The target is a DUF4375 domain-containing protein from Bacillales.

Target sequence: MTNEDYESVVQNATKFSDMSLPVWHLEITGKCLCELSNFDLIRCIRQDVFTDLATFEIIERIDEQNTPFYADIDSMELMEKLSSVNSDILSAYKSKLDKMIENVETNGLIDLADIWMFDEQKETYQGYINIIKSKIH

Starting nanobody, numbered sequentially along the chain: QVQLVESGGGLVQPRGSLRLSCAASGFDVGIAHMSWYRQAPGKEREMVSTIFSYSDRPNYSDSVKGRFTISRDNAKNTVYLHMNSLKPEDTAVYYCNARSRKLNPWGQGTQVTVSS

A model of the two together, with the target as the first chain:
């Protein structure tokens, strides 16, 4: 993550955390998925707004990451929120999730070892993966 | 150039049926989440139905569930809204929208009028 990426992410998070639901909903409706921040995606799932679309984009971001360059919320929060999504929605993404999980377990957990401070965080992350696996089995 | 063109609107009797078409150009409908929205006079635009790119999974607003069906024809690069059991409250301009990681185009709309 660069300093410029971090500053942009923090500024966007502050801007959208102050918006009421109707104003925020209108704002994000005018954006394509790649323009939504991680905070926007988390809020979508939390408030059940565009949940299916947000789920799709979170899977794409996790699958693309070798590092957490979208650092308004780290990969732990994205994985946690993904694991909380309704099993009907997750099951519709089974093929995409299987690929993402394979990439994370093969390559992403190795890369996360370089940035994780505690084994407990690795266990928590794997716990979210296991929840997702159980929902799409 | 990215474009969505709606067609198939018109005047119909209550309990009648219509099929709306949304023809896409400049991108493949298979990569996008394709939606129908509608806007009645004096009301805000509302979601009607979405078909998702990954699985052809449909979603419907409660007001149209069981009466409307969304479908996608990738070969024709077109999305359809099959509207049955039409009611006067379905009267609106219907808009097609495509949403993907990089796109969010809207069509110009097609008028549907349900009158006795």
């Amino acid at each position: 993550m660069t300093n410029e990426d971090y500053e942009s992410v923090v500024q966007n998070a502050t801007k959208f955390s102050d918006m009421s639901l109707p104003v925020w909903h209108l704002e994000i409706t005018g954006k394509c998925l790649c323009e939504l921040s991680n905070f926007d995606l988390i809020r979508c799932i939390r408030q059940d707004v565009f949940t299916d679309l947000a789920t799709f984009e979170i899977i794409e971001r996790i699958d693309e990451q070798n590092t957490p360059f979208y650092a308004d919320i780290d990969s732990m929060e994205l994985m946690e929120k993904l694991s909380s999504v309704n099993s009907d929605i997750l099951s519709a993404y089974k093929s995409k999730l299987d690929k993402m999980i394979e990439n994370v377990e093969t390559n992403g957990l190795i890369d996360l070892a370089d940035i994780w401070m505690f084994d407990e965080q690795k266990e928590t992350y794997q716990g979210y993966i296991n929840i997702i696996k159980s929902k799409i089995h | 150039q990215v474009q969505l063109v709606e067609s198939g609107g018109g005047l119909v009797q209550p309990r009648g049926s219509l099929r709306l078409s949304c023809a896409a150009s400049g991108f493949d409908v298979g990569i996008a989440h394709m939606s129908w929205y509608r806007q009645a006079p004096g009301k805000e635009r509302e979601m009607v139905s979405t078909i998702f790119s990954y699985s052809d999974r449909p979603n419907y607003s409660d007001s149209v569930k069981g009466r409307f069906t969304i479908s996608r024809d990738n070969a024709k690069n077109t999305v359809y809204l099959h509207m049955n059991s039409l009611k006067p409250e379905d009267t609106a301009v219907y808009y097609c929208n495509a949403r993907s990681r990089k796109l969010n185009p809207w069509g110009q709309g097609t008028q549907v009028t349900v009158s006795s």

All structures and binding effects described here were computed, and none was measured.

## Variant 1: R101K

The swap R101K, in CDR3, greatly reduced predicted binding. R101 had formed salt bridges with the target's E57, E60 and E64, lain against its F56 and hydrogen-bonded backbone to backbone with its C34. Lysine kept the charge but lacked arginine's reach and broad guanidinium group, which may have mattered in this background. The variant could not be placed reliably on the target.

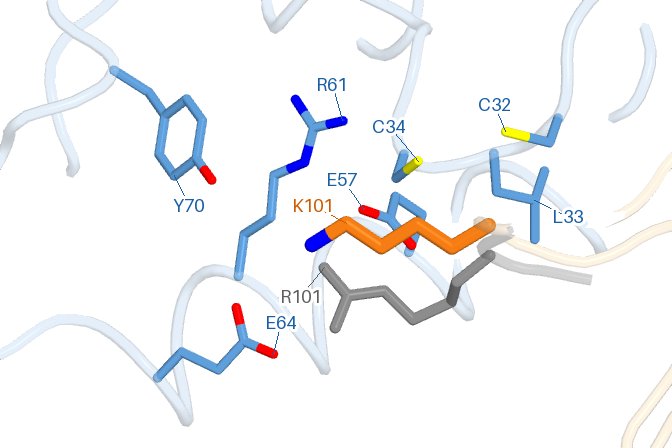
R101K overlaid on the earlier pose near target C34, E57 and E64, with the old side chain gray, the new one orange and target residues blue. Only one of the repeated predictions is pictured each time, with dashes for its possible hydrogen bonds; a bond that most other predictions lack is treated as absent in the text.

## Variant 2: H33F, S53I, R101Y, N104D

Together, H33F, S53I, R101Y and N104D were predicted to be very harmful. Binder H33 had rested on target L53 and F56, which binder S53 only grazed. Tyrosine removed the positive charge at 101, while aspartate could not replace the hydrogen bond N104 donated to the target's T29 backbone. With no dependable pose, the effects could not be separated.

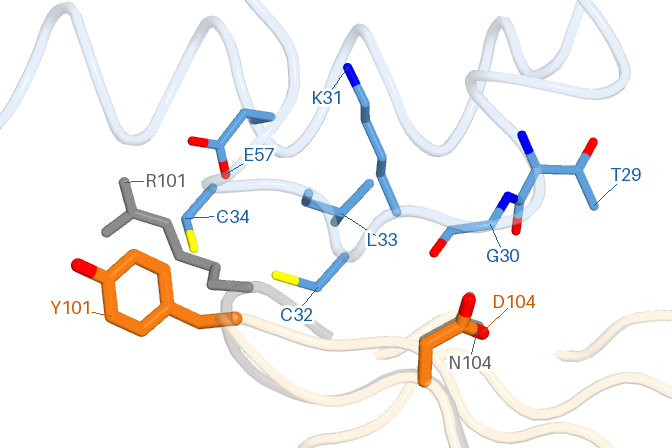
R101Y and N104D overlaid on the earlier pose near target T29, C34 and E57.

## Variant 3: Y54W, N104Y

Predicted affinity was far lower with Y54W and N104Y, and the binding mode became uncertain. In CDR2, Y54 had leaned on target Y93, while in CDR3, N104 had fitted against target K31 and C32. Either larger side chain may have crowded its site.

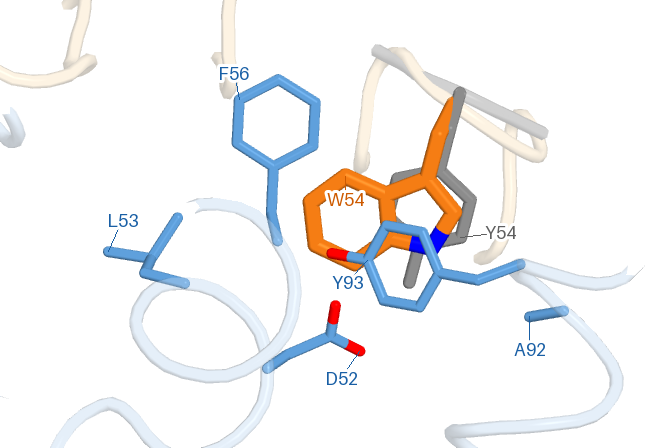
Y54W overlaid on the earlier pose near target F56, A92 and Y93.

## Variant 4: R99Y, R101S

Combining R99Y with R101S reduced predicted binding sharply. R99 had hydrogen-bonded to the backbone of target I28 and K31 and lain along its L53. Removing both CDR3 arginines probably sacrificed these bonds along with the salt bridges from 101, and no convincing complex emerged.

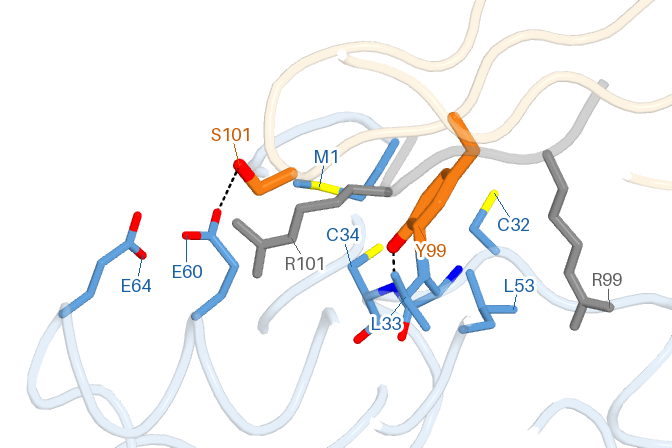
R99Y and R101S with target C32, L33, L53, E60 and E64.

## Variant 5: H33W, Y54F, P58A, R101K

With H33W, Y54F, P58A and R101K, predicted binding improved. In CDR1, W33 kept histidine's contacts with target L53 and F56, reached target L33 and added a hydrogen bond to target D52. Indole plausibly suited this spot by offering a broad nonpolar face and an NH donor. F54 touched target F56 as well as Y93, while binder 58 made no lasting contact before or after.

K101 retained the backbone bond to target C34 and the salt bridge to E57. It lost those to E60 and E64, but no longer sat close to the target's like-charged R61. Binder F52 lost contact with target L53. No swap could be credited individually, although lysine, predicted to be harmful alone, was evidently tolerated in this company. All four were carried into the running best.

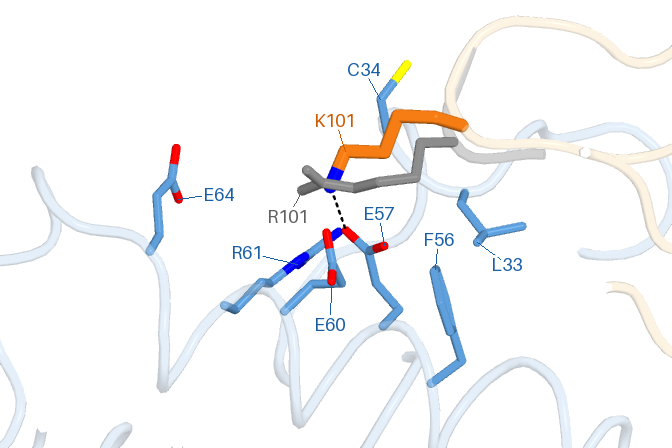
R101K with target C34, E57, E60, R61 and E64.

## Variant 6: W33A, K101R

The pair W33A and K101R lowered predicted affinity relative to the running best. A33 touched only target L53, giving up L33, F56 and the hydrogen bond to D52. R101 regained a salt bridge to target E64, along with its proximity to R61, and binder F52 met target L53 again. These gains apparently did not make up for the missing indole.

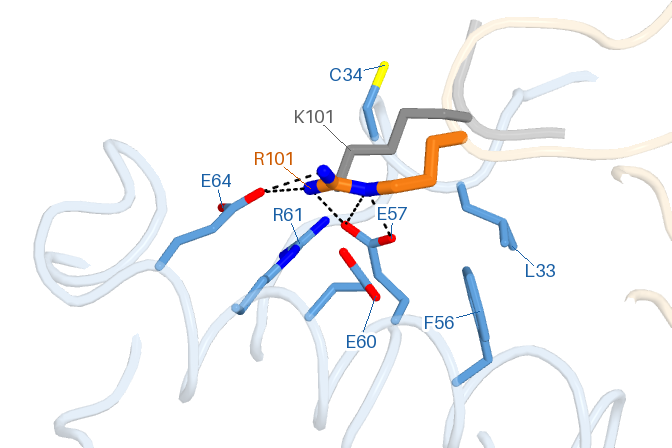
K101R with target F56, E57, R61 and E64.

## Variant 7: I31E, L103I

I31E in CDR1 and L103I in CDR3 were jointly predicted to be helpful, and both entered the running best. Binder 31 had no persistent target contact in either form, and 103 still only brushed target C32. Elsewhere, binder R57 gained contact with target A92, while F54 lost target Y93. These shifts did not clearly explain the improvement.

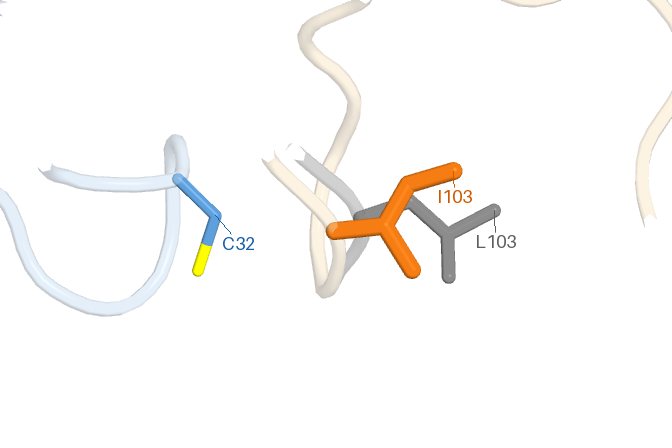
L103I beside target C32.

## Variant 8: K101R, N104D

Predicted binding fell steeply with K101R and N104D, leaving no trustworthy pose. In the running best, N104 hydrogen-bonded to the backbone of target T29 and G30. Aspartate would have put a negative charge there, with no donor for backbone carbonyls. Since earlier complexes had accommodated R101, D104 was the likelier cause, though it was not tested alone.

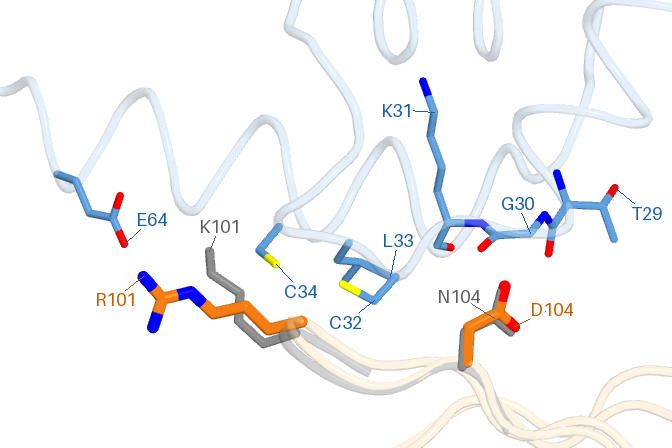
K101R and N104D overlaid on the earlier pose near target T29, G30, C34 and E64.

## Variant 9: W33V

On its own, W33V was predicted to be very harmful. Valine was nonpolar but probably too short to span target L33, L53 and F56, and it could not hydrogen-bond to target D52. Its complex was too uncertain to interpret, but this single swap showed how much the running best depended on tryptophan.

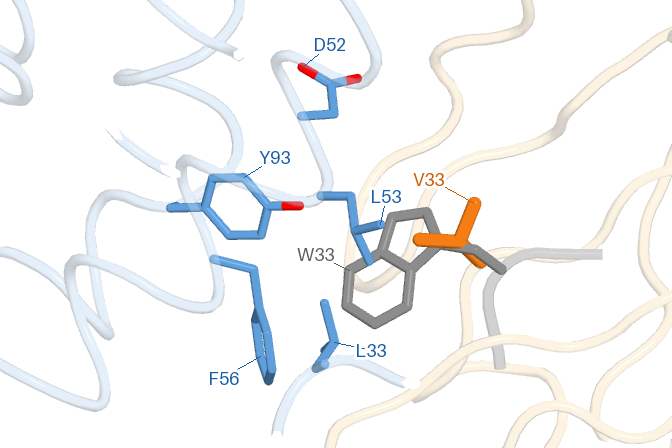
W33V with target L33, D52, L53 and F56.

## Variant 10: R57K, R99L, K102R, N104D

The set R57K, R99L, K102R and N104D gave much lower predicted affinity and no settled binding mode. Binder R57 had paired with target D52, and K102 had only skimmed target C32 and C34; both swaps preserved charge. Leucine at 99 might have kept the nonpolar contacts with target F50 and L53, but neither it nor D104 could donate side-chain hydrogen bonds to the target backbone, a plausible reason for the loss.

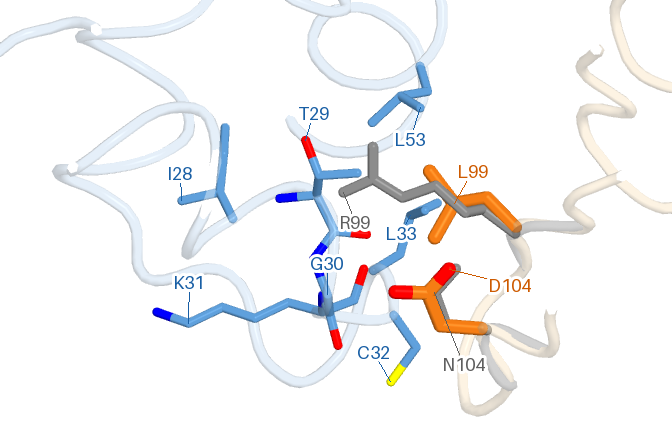
R99L and N104D overlaid on the earlier pose near target I28, T29, G30 and K31.

## Variant 11: W33A, K102Y

W33A with K102Y strongly reduced predicted binding. Alanine again removed the ring that covered the target's hydrophobic patch, while tyrosine replaced a lysine at the interface's edge. The pose was unreliable, and the swap at 102 may have contributed.

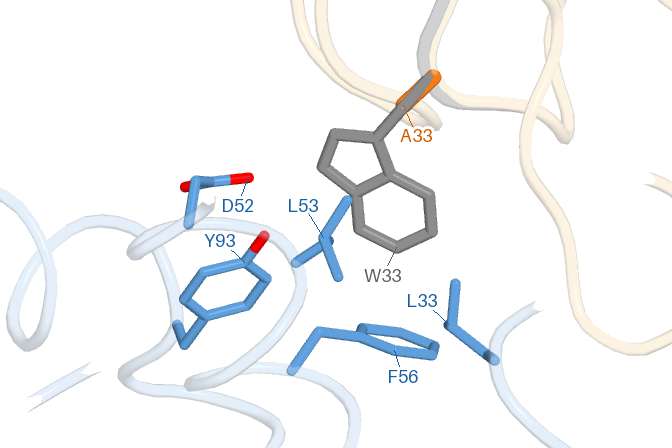
W33A overlaid on the earlier pose near target L33, D52, L53 and F56.

## Variant 12: I103F

Predicted affinity was far lower after I103F. Like isoleucine, phenylalanine made only glancing contact with target C32, so the contacts did not explain the drop. The ring may have disturbed the shape of CDR3.

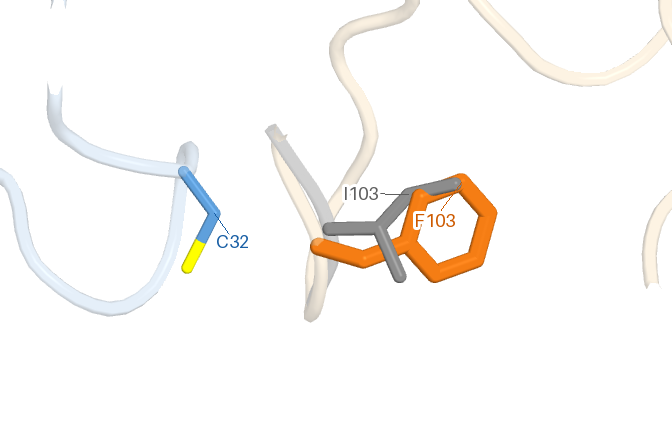
I103F beside target C32.

## Variant 13: F52R, R99H

F52R and R99H together were predicted to be highly harmful, and the nanobody adopted a different pose. F52 had rested against target D52, whereas R52 formed salt bridges with target D74 and E77 and touched M76. H99 met target W116 in place of arginine's partners I28, K31, F50 and L53. The new contacts apparently made a poor substitute for the original site.

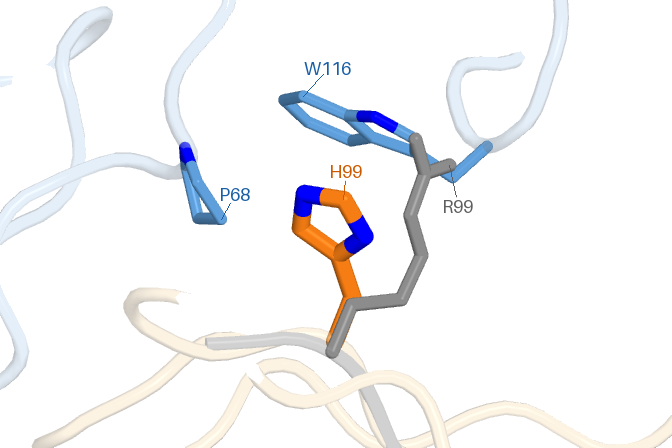
R99H near target P68 and W116, with the old binder overlaid on the new pose.

## Variant 14: S53A

The CDR2 swap S53A improved predicted binding and was kept in the running best. Neither serine nor alanine held a lasting target contact in this background, so any benefit was presumably indirect, perhaps through the loop's conformation.

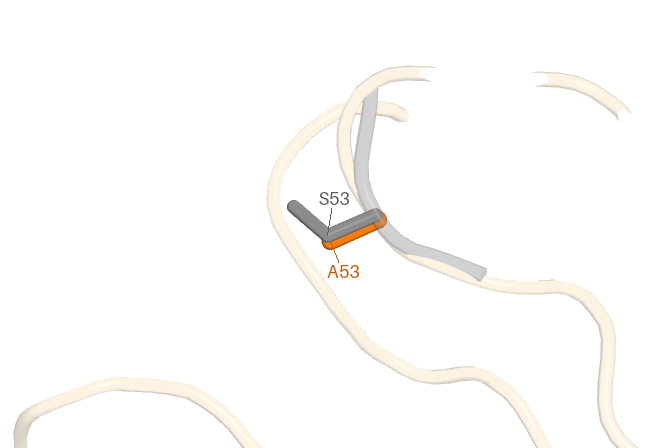
S53A, with no target residue close enough to be drawn.

## Variant 15: F54I, R99H

With F54I and R99H, predicted binding was greatly reduced and the pose became doubtful. Isoleucine removed the aromatic ring that had met target F56, and histidine was probably too short to reproduce arginine's bonds to the target's I28 and K31 backbone. Either loss could have been responsible.

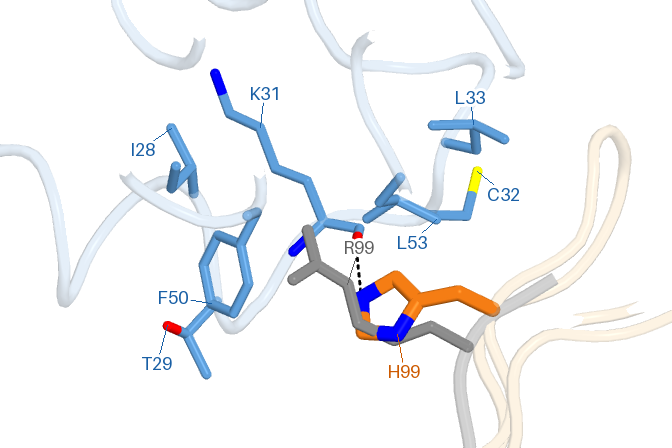
R99H with target I28, K31, F50 and L53.

## The final design and what the predictions favored

Variant 14 was best overall, carrying I31E, H33W, S53A, Y54F, P58A, R101K and L103I. Its predicted binding was much improved over the start, and its interface was modelled with confidence.

Final sequence: QVQLVESGGGLVQPRGSLRLSCAASGFDVGEAWMSWYRQAPGKEREMVSTIFAFSDRANYSDSVKGRFTISRDNAKNTVYLHMNSLKPEDTAVYYCNARSKKINPWGQGTQVTVSS

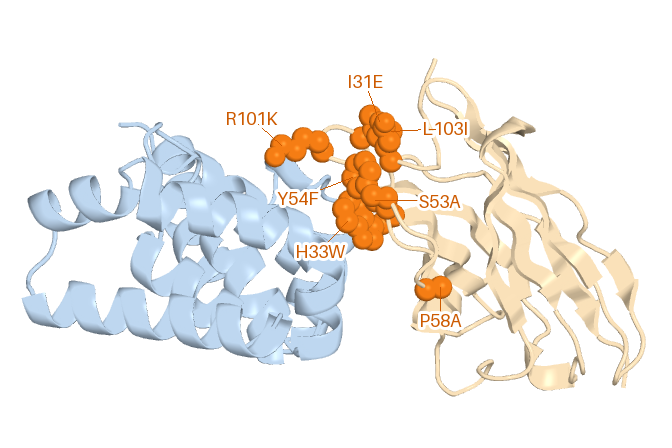
The final complex, with the target pale blue, the binder pale orange and side chains that differ from the start as orange spheres.

The predictions favored tryptophan at binder 33, covering target L33, L53 and F56 while hydrogen-bonding to D52. Around it, binder F54 met target F56, and binder F52 and R57 engaged target D52, the arginine through a salt bridge.

In CDR3, they favored the donors R99 and N104 against the backbone of target residues 28 to 31, although neither was swapped alone. Binder S100 and K101 paired through their backbones with target L33 and C34, and a positive side chain at 101 suited target E57, with the choice of lysine or arginine apparently depending on context. Framework Y37 and W106 added contact with target T29.

Away from the main contacts, the predictions favored alanine at binder 53 and, as a pair, E31 and I103. They argued against valine at 33 and phenylalanine at 103 and, less directly, against alanine at 33, replacing R99 or N104, or removing the charge at 101.